The target is an isomerase from Lactobacillales, possibly just one domain of it: MDILERAKEVISTEQQALQVVSENLSDDFLKIVQVIQERKGKVVFTGVGKSGHIGTKLAATFSSLGVTSIFVHSTEALHGDLGMINHDDIVFMMSNSGETAEILAMLPSLNKIGCTKIAFTSQPESSLSRSCEMTLSYQYETEADRLNLAPTTSAIIMLSLGDSLGVALSESLKFEREDFHLYHPGGALGAQLETKK

The starting antibody Fv, numbered sequentially along its heavy (H:) and light (L:) chains: VH: QVQLVQSGAEVKKPGSSVKVSCEASGVTSNGRQASWVRQAPGQGLEWMGGIVLIVGIANYAQKFQGRVTITADGLTSTVYMELSRLRSEDTAVYFCARYIFSEDNPFNRSNIWGQGTMVTVSA VL: DIQMTQSPSSLSASVGDRVTITCRASQSIGKYLNWYQQKPGKAPSLLIFSAKNLVSGVPSRFSGSGSGTDFTLTISSLQPEDFATYYCQQLKSKPFTFGQGTKVEIK

Modelled complex:
Amino acid sequence: MDILERAKEVISTEQQALQVVSENLSDDFLKIVQVIQERKGKVVFTGVGKSGHIGTKLAATFSSLGVTSIFVHSTEALHGDLGMINHDDIVFMMSNSGETAEILAMLPSLNKIGCTKIAFTSQPESSLSRSCEMTLSYQYETEADRLNLAPTTSAIIMLSLGDSLGVALSESLKFEREDFHLYHPGGALGAQLETKK
Amino acid sequence: QVQLVQSGAEVKKPGSSVKVSCEASGVTSNGRQASWVRQAPGQGLEWMGGIVLIVGIANYAQKFQGRVTITADGLTSTVYMELSRLRSEDTAVYFCARYIFSEDNPFNRSNIWGQGTMVTVSA
Amino acid sequence: DIQMTQSPSSLSASVGDRVTITCRASQSIGKYLNWYQQKPGKAPSLLIFSAKNLVSGVPSRFSGSGSGTDFTLTISSLQPEDFATYYCQQLKSKPFTFGQGTKVEIK
Repeated sequence: MDILERAKEVISTEQQALQVVSENLSDDFLKIVQVIQERKGKVVFTGVGKSGHIGTKLAATFSSLGVTSIFVHSTEALHGDLGMINHDDIVFMMSNSGETAEILAMLPSLNKIGCTKIAFTSQPESSLSRSCEMTLSYQYETEADRLNLAPTTSAIIMLSLGDSLGVALSESLKFEREDFHLYHPGGALGAQLETKK
Repeated sequence: QVQLVQSGAEVKKPGSSVKVSCEASGVTSNGRQASWVRQAPGQGLEWMGGIVLIVGIANYAQKFQGRVTITADGLTSTVYMELSRLRSEDTAVYFCARYIFSEDNPFNRSNIWGQGTMVTVSA
Repeated sequence: DIQMTQSPSSLSASVGDRVTITCRASQSIGKYLNWYQQKPGKAPSLLIFSAKNLVSGVPSRFSGSGSGTDFTLTISSLQPEDFATYYCQQLKSKPFTFGQGTKVEIK
């Protein structure tokens, strides 16, 4: 298979996976949106490795859309950053397998804090999912690399589902152009919004 | 390589309790959760509940809520299931199972079952 | 609770036959379904997870398919060692319920 055909195959694998995720959206997604709408605290994303990078992006996206959010690195949480989390927070615990050691190690402390935990995983029968109040799950056939090991398909799914949550929440809060300017005063879009006052 | 060995058969009177143990030999770091499944004579499999070993969080089927307690020792080498207020319909083989998942590859999966423990409830 | 209904409850077949067992969930479970084989007097063993993924060491004559509410286990060419009872189990939400079982008998 030549390089261009392989690249198209990777994109096609990811497209097909996103189609399945869309078709499998259910009342579970709506229940998660509702729990976040009713929160008294912030939305926290936590993860390591590739899931940590995705969690960082999602925290930024949620904050841009008016949903107060932070990222807490799971390894740093084990060394003191749990103080950033309080009992009113919603914590998305991100692990594709649901068995990541650093993520599971946070659970005793998060249970003592009393925050609401949402497992964000492909495995609803996993240790993580069984230990959380709710699960945001997704299914996919394969990663896009030859060895089926690198987080490619699973990574794009987590981003897309997270984006879907952020957008749904932003629209339920009636987020407007003026609210966007409040959170992006220095950007090109922010300057454009100023002229339209 | 990893084996689950359960405690021996028990005969109990109605109204009493039974505690079945399930001990893992070998590497247990990958088996972070356990389940209890029972099978009445001539009947199918019934999921009773499970436990996440590292945190001690147990979940139970509603049918057994209030009668079953699943625990693990502090080193996660042995899991226990205790069933109280026994009735004759609790006569069954009780299995423990541990699921082994890869942290990095959710498509690499195995499970291991204990040999089963016969619990007979009769007057 | 999600109820799992297997069909048929028993069947008889000859060595070499194609055998099909179905499992229906009372609500959508995506692909979160396992298939188990249990021989008399033994613990169950996992054959298939996530509807279609064969466990390592399971013969390729076993296959699984389905998504949502309707699932199938197929044995493409029945062998003498396949005489057993087969169970499906949903893993979407607790309690992780089993179907009632399908006993496969060899003629």

Every structure here, and every gain, loss or tie in binding, is computed rather than measured.

## H:V52L and L:Y32S

H:V52 rests against S127 and R130 (unprefixed residues are the target's). L:Y32 hydrogen-bonds to the S122 and Y138 backbones and lies against P124 and Q139. Do these swaps help or harm predicted binding?

Neither, really, so the starting design remains the running best. The binder shifts: the serine only grazes P124, while the leucine meets L104 and nearby CDR-H2 residues find new nonpolar contacts. These may offset the lost hydrogen bonds.

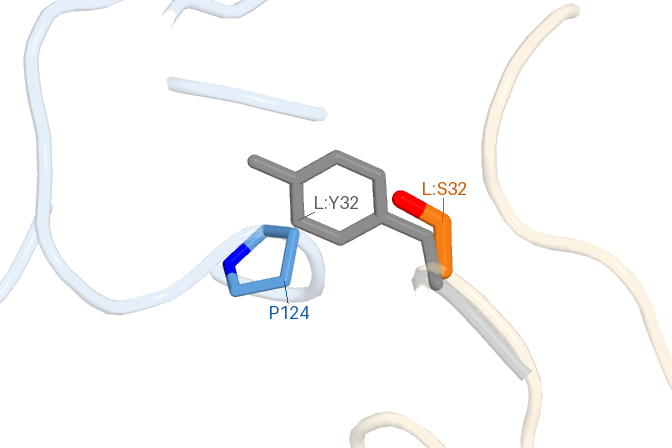
L:Y32S beside P124, with the old binder laid onto the new pose, the old side chain gray, the new one orange and the target blue. Here and below, any dashes link polar atoms that lie close in one sampled model; the discussion ignores those that don't recur across predictions.

## H:R32N and H:S102D

H:R32 brushes E99 and S127, and H:S102 brushes S97. Would this variant hurt the binder's modelled grip?

Yes, it would weaken it. The asparagine hydrogen-bonds to E99, but the aspartate finds no lasting partner. Both swaps make the binder more negative, which may suit the acidic surface around E99 poorly.

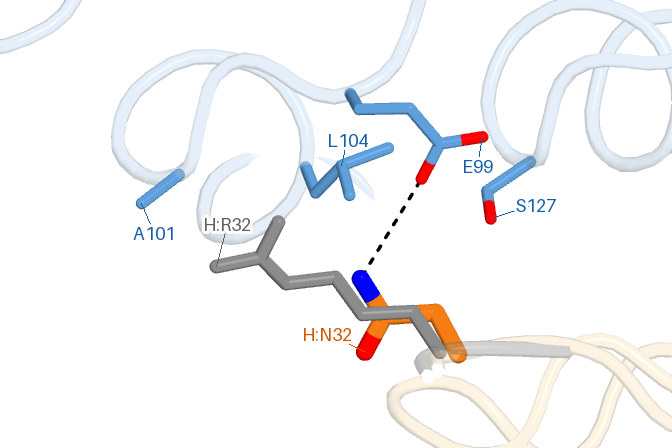
H:R32N with E99, A101, L104 and S127.

## H:F101Y and L:G30F

H:F101, in CDR-H3, lies against E99 and E125, while L:G30 just reaches Q139. Is predicted binding stronger or weaker?

Weaker. The tyrosine keeps the old contacts and the new phenylalanine leans on Q139, but L:K31 loses its backbone hydrogen bond to Q139, and L:K92 its bond to S137. Bulk at L:30 may disturb its neighbors.

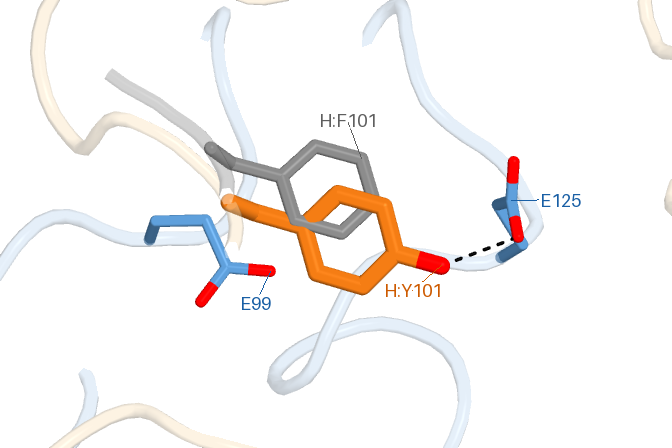
H:F101Y with E99 and E125.

## H:N105D and L:G30A

H:N105 has no regular target partner, and L:G30 skims Q139. Do the swaps make this a weaker binder in the model?

Yes, weaker. Neither new residue gains a contact, and CDR-H3 rearranges, losing the H:E103 backbone bond to S97 and the H:P106 contact with Q123. L:30 may prefer glycine's flexibility, though the added negative charge could also be responsible.

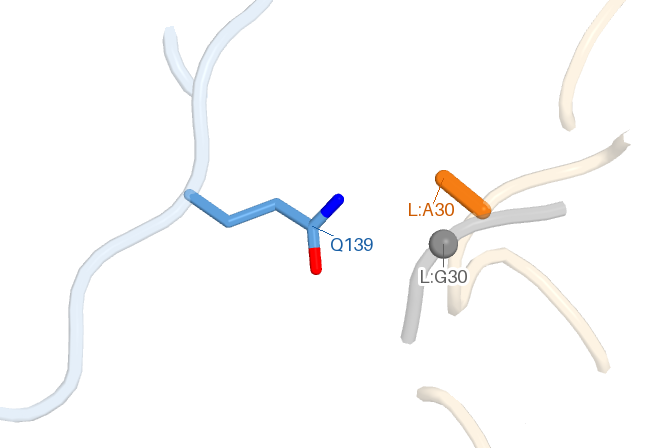
L:G30A beside Q139.

## H:D104V and L:K31F

H:D104 makes no consistent contact. L:K31 lies against Q139, bonds to it through the backbone and forms a salt bridge with E141. Does the pair help or harm computed binding?

Neither, to speak of. The phenylalanine keeps the Q139 contacts but gives up the salt bridge, and the valine grazes S97. That bridge may be dispensable with L:K52 still engaging E141, or removing the aspartate may compensate.

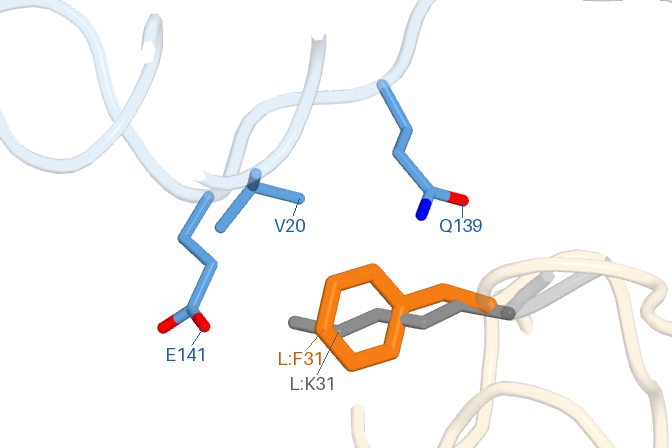
L:K31F with V20, Q139 and E141.

## H:I57T and H:F107H

H:I57 sits against S131, and H:F107 against Y140. Would these swaps loosen the predicted grip?

No, it should hold steady. The threonine stays on S131, while the histidine leaves Y140 and only brushes E141. CDR-H3 loses contacts with S97 and Q123, perhaps balanced by a new hydrogen bond from L:K94 to the R130 backbone.

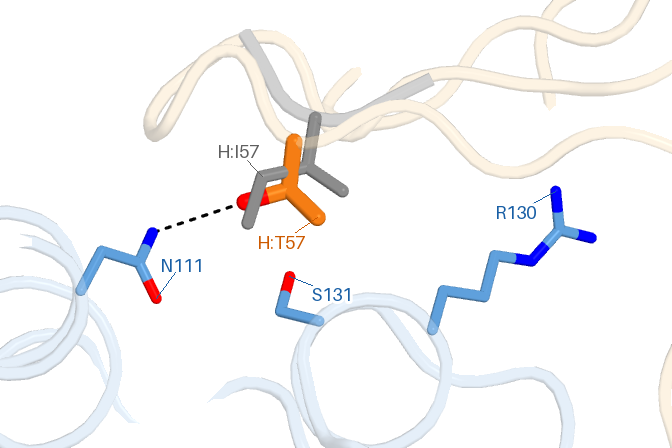
H:I57T with N111, R130 and S131.

## H:V52T and L:K52Q

H:V52 touches S127 and R130, and L:K52 forms a salt bridge with E141. Which word fits the modelled binding, stronger or weaker?

Neither; it is about equal. Threonine, shaped like valine but carrying a hydroxyl, stays against S127 and hydrogen-bonds to S131. The glutamine hardly reaches E141, so the new bond may be making up for the lost bridge.

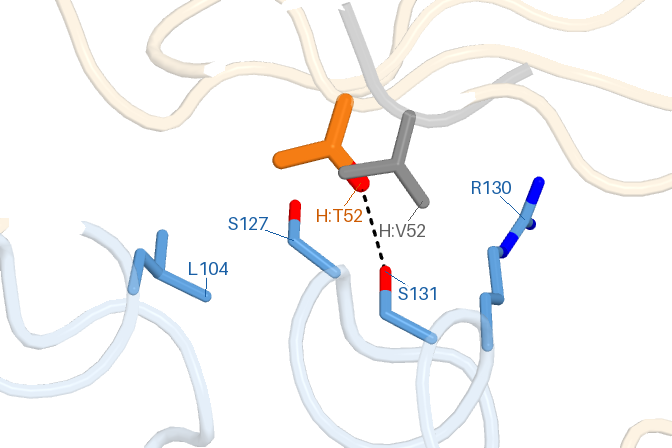
H:V52T with L104, S127, R130 and S131.

## L:N53R and L:L91N

L:N53, in CDR-L2, has no settled partner. L:L91, in CDR-L3, presses against E125. Is this variant predicted to be a weaker binder?

No, a stronger one, and it becomes the running best. The arginine forms a salt bridge with E141 and hydrogen-bonds to its backbone. The asparagine stays against E125 and adds a hydrogen bond that leucine cannot make. Both give a glutamate a polar partner, so either or both could explain the gain.

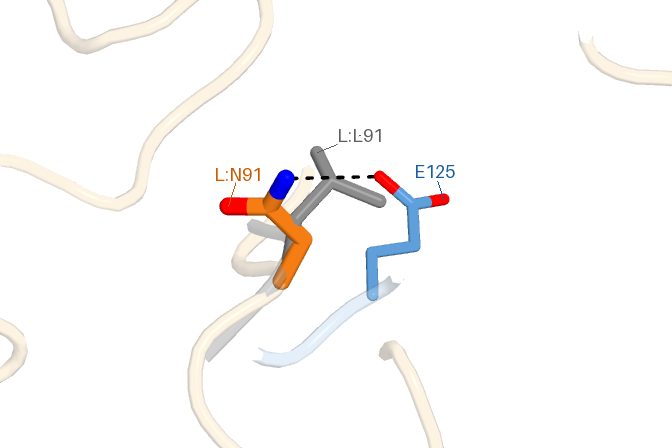
L:L91N beside E125.

## H:V55S and H:I57T

In CDR-H2, H:V55 rests on L107 and P108, and H:I57 on S131. Do the swaps help or harm predicted binding?

They help, and the running best now carries them alongside L:R53 and L:N91. The serine keeps touching L107, hydrogen-bonds to S131 and makes a backbone bond to N111. The threonine remains against S131. Small polar residues seem to suit this partly polar helical surface; the new bonds point to the serine, though it is not tested alone.

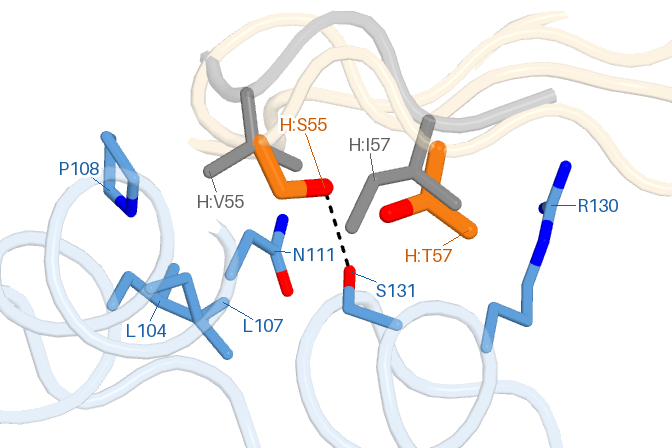
H:V55S and H:I57T with L104, L107, P108, N111, R130 and S131.

## H:S35G and H:I51F

H:S35 hydrogen-bonds to R130, which H:I51 touches only lightly. Would this variant hurt the computed grip?

Yes, it would. Neither new residue holds on to the target, and the H:A34 backbone bond to R130 also disappears. Loosening the network around that arginine is a likely cause, despite a new bond from H:N59 to its backbone.

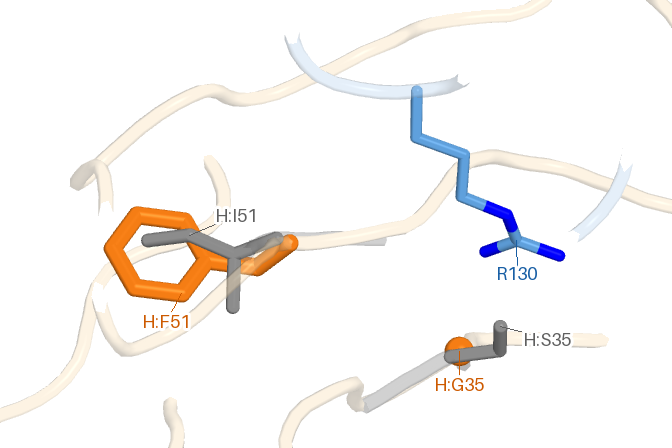
H:S35G and H:I51F near R130.

## H:I51E and L:R53N

H:I51 skims R130, while L:R53 holds E141 by both side chain and backbone. Is binding expected to be stronger or weaker?

Weaker. The glutamate forms no salt bridge with R130, the restored asparagine lets go of E141, and H:Q33 loses its bond to E99. This fits a useful role for L:R53, but a charge at the normally buried H:51 could also be costly.

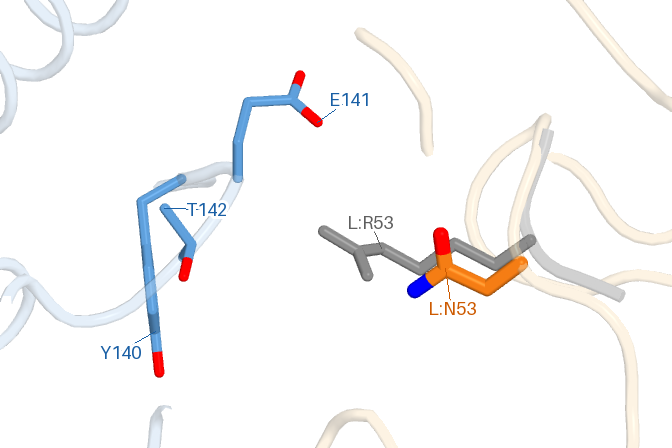
L:R53N with Y140, E141 and T142.

## H:Q33T and H:F101G

H:Q33 hydrogen-bonds to E99, R130 and the E125 backbone, and H:F101 lies against E99. Do these swaps make a weaker binder in the model?

No, binding is about unchanged. The threonine keeps a bond to R130 and nestles against it and S127, while the glycine scarcely touches E99. Holding R130 may matter more here than the contacts given up.

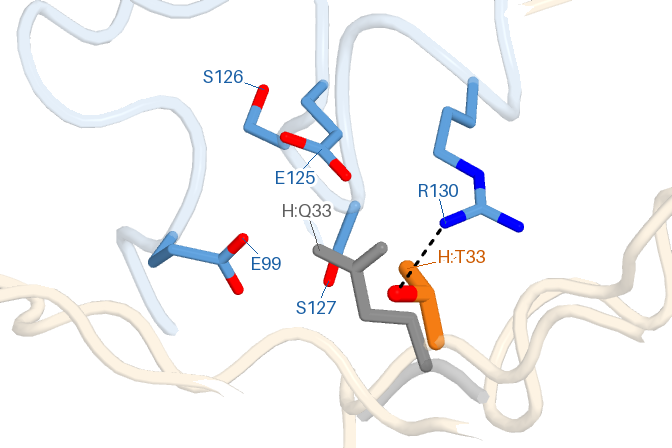
H:Q33T with E99, E125, S126, S127 and R130.

## L:Y32R and L:K52G

L:Y32 bonds to the S122 and Y138 backbones and rests on P124 and Q139. L:K52 pairs with E141. Does this variant help or harm predicted binding?

It harms it. The arginine reproduces the tyrosine's contacts, but the glycine loses E141. Since L:K52Q gave up that bridge in a variant that held steady, the cost may instead lie in a floppier CDR-L2 or in replacing a rigid ring with a flexible, charged chain.

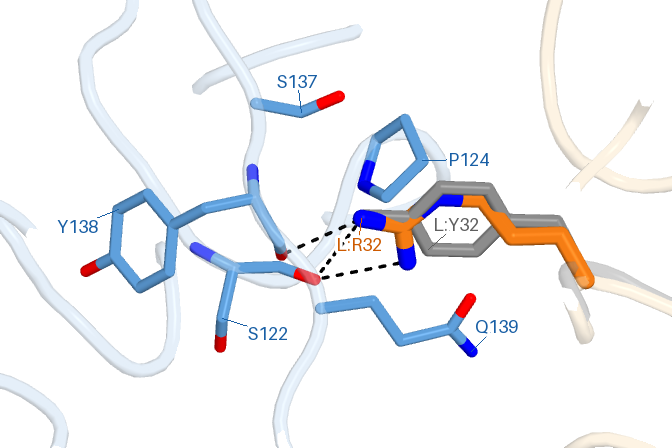
L:Y32R with S122, P124, S137, Y138 and Q139.

## H:V52I and L:K92F

H:V52 sits against S127 and R130, and L:K92 forms a salt bridge with D28. Would the swaps hurt the modelled grip?

Yes, severely. The isoleucine keeps valine's contacts, but the phenylalanine lies against D28 without balancing its charge. Also gone are the backbone bonds from H:A34 to R130 and H:S55 to N111, and the L:F96 contact with E125. The lost bridge is a plausible cause, though isoleucine's extra bulk may also displace its neighbors.

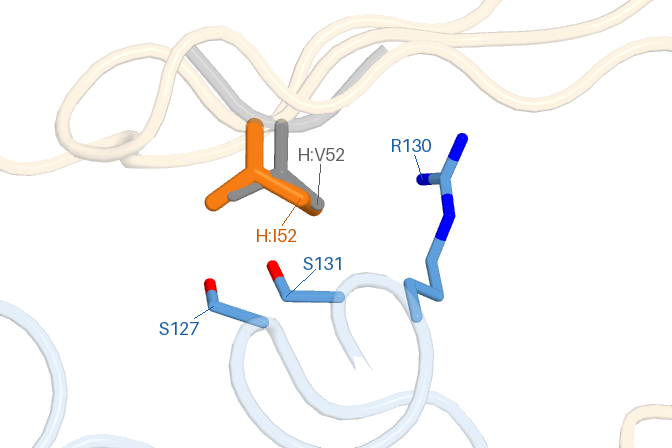
H:V52I with S127, R130 and S131.

## H:G50N and H:T57I

H:G50 grazes R130, and H:T57 rests on S131. Does predicted binding come out stronger or weaker?

Weaker. Each new residue touches what the old one did, yet the bonds from H:Q33 to E99, H:A34 to R130 and H:S55 to N111 vanish. A side chain at H:50 may crowd R130, or isoleucine may fit poorly beside H:S55.

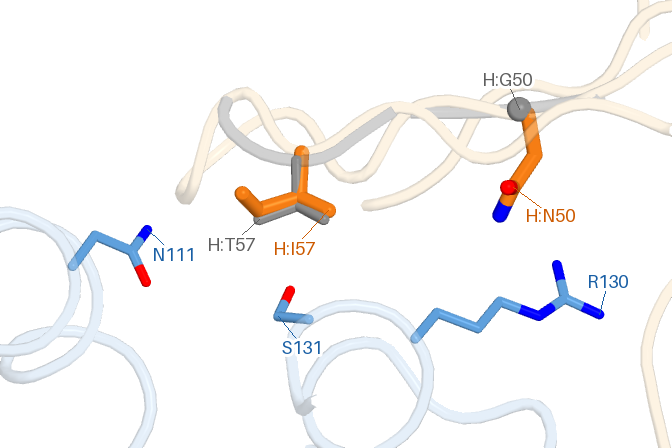
H:G50N and H:T57I with N111, R130 and S131.

## H:I54K and H:P106R

H:I54 lies against L104, and H:P106 against Q123. Is this variant expected to be a weaker binder?

Yes, weaker. The lysine touches L104 and A105, and the arginine reaches Y140 and hydrogen-bonds to N148. Other bonds form too, but H:F107 loses Y140, H:E103 loses its bond to S97 and H:Q33 its bond to E99. Removing proline may reshape CDR-H3, and lysine's charge is probably a poor match for a nonpolar patch.

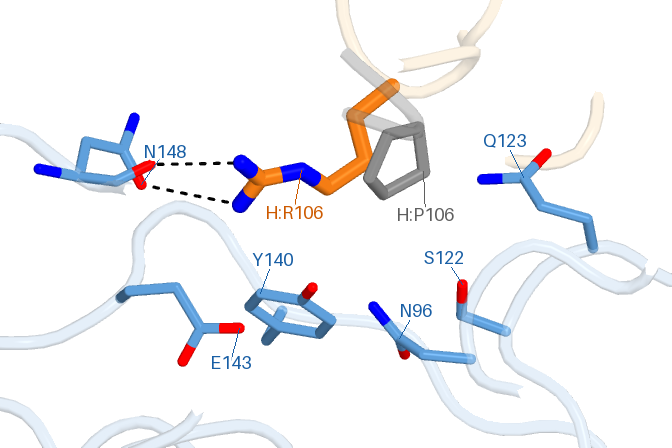
H:P106R with N96, S122, Q123, Y140, E143 and N148.

## What this target wants

The overall best design carries H:V55S, H:I57T, L:N53R and L:L91N, and is predicted to bind far better than the start: VH: QVQLVQSGAEVKKPGSSVKVSCEASGVTSNGRQASWVRQAPGQGLEWMGGIVLISGTANYAQKFQGRVTITADGLTSTVYMELSRLRSEDTAVYFCARYIFSEDNPFNRSNIWGQGTMVTVSA VL: DIQMTQSPSSLSASVGDRVTITCRASQSIGKYLNWYQQKPGKAPSLLIFSAKRLVSGVPSRFSGSGSGTDFTLTISSLQPEDFATYYCQQNKSKPFTFGQGTKVEIK

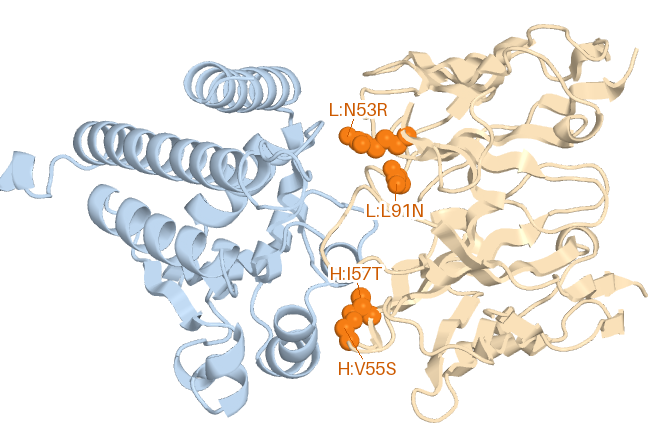
The whole final complex, with the target pale blue, the binder pale orange and the changed side chains as orange spheres.

The predictions favor polar partners for the target's charged residues. R130 is held by H:Q33, H:S35 and the H:A34 backbone, with H:V52 and L:F96 alongside. E125 takes a positive charge from H:R109 and a hydrogen bond from L:N91. E141 suits basic side chains at L:31, L:52 and L:53, though not all seem essential, and D28 pairs with lysine at L:92.

Near N111 and S131, the models favor small hydroxyl-bearing residues at H:55 and H:57, with nonpolar H:I54 against L104. L:Y32, H:P106 and H:F107 cover the surface around Q123, P124 and Y140. H:33, H:101 and L:31 appear to tolerate some change.

The predictions lean against replacing glycine at L:30 or H:50, putting an aromatic or acidic residue at H:51, adding aspartates to CDR-H3, and adding charge at H:54 or H:106. The largest predicted loss comes with H:V52I and L:K92F together. Because all swaps come in pairs, each single-position preference remains an inference.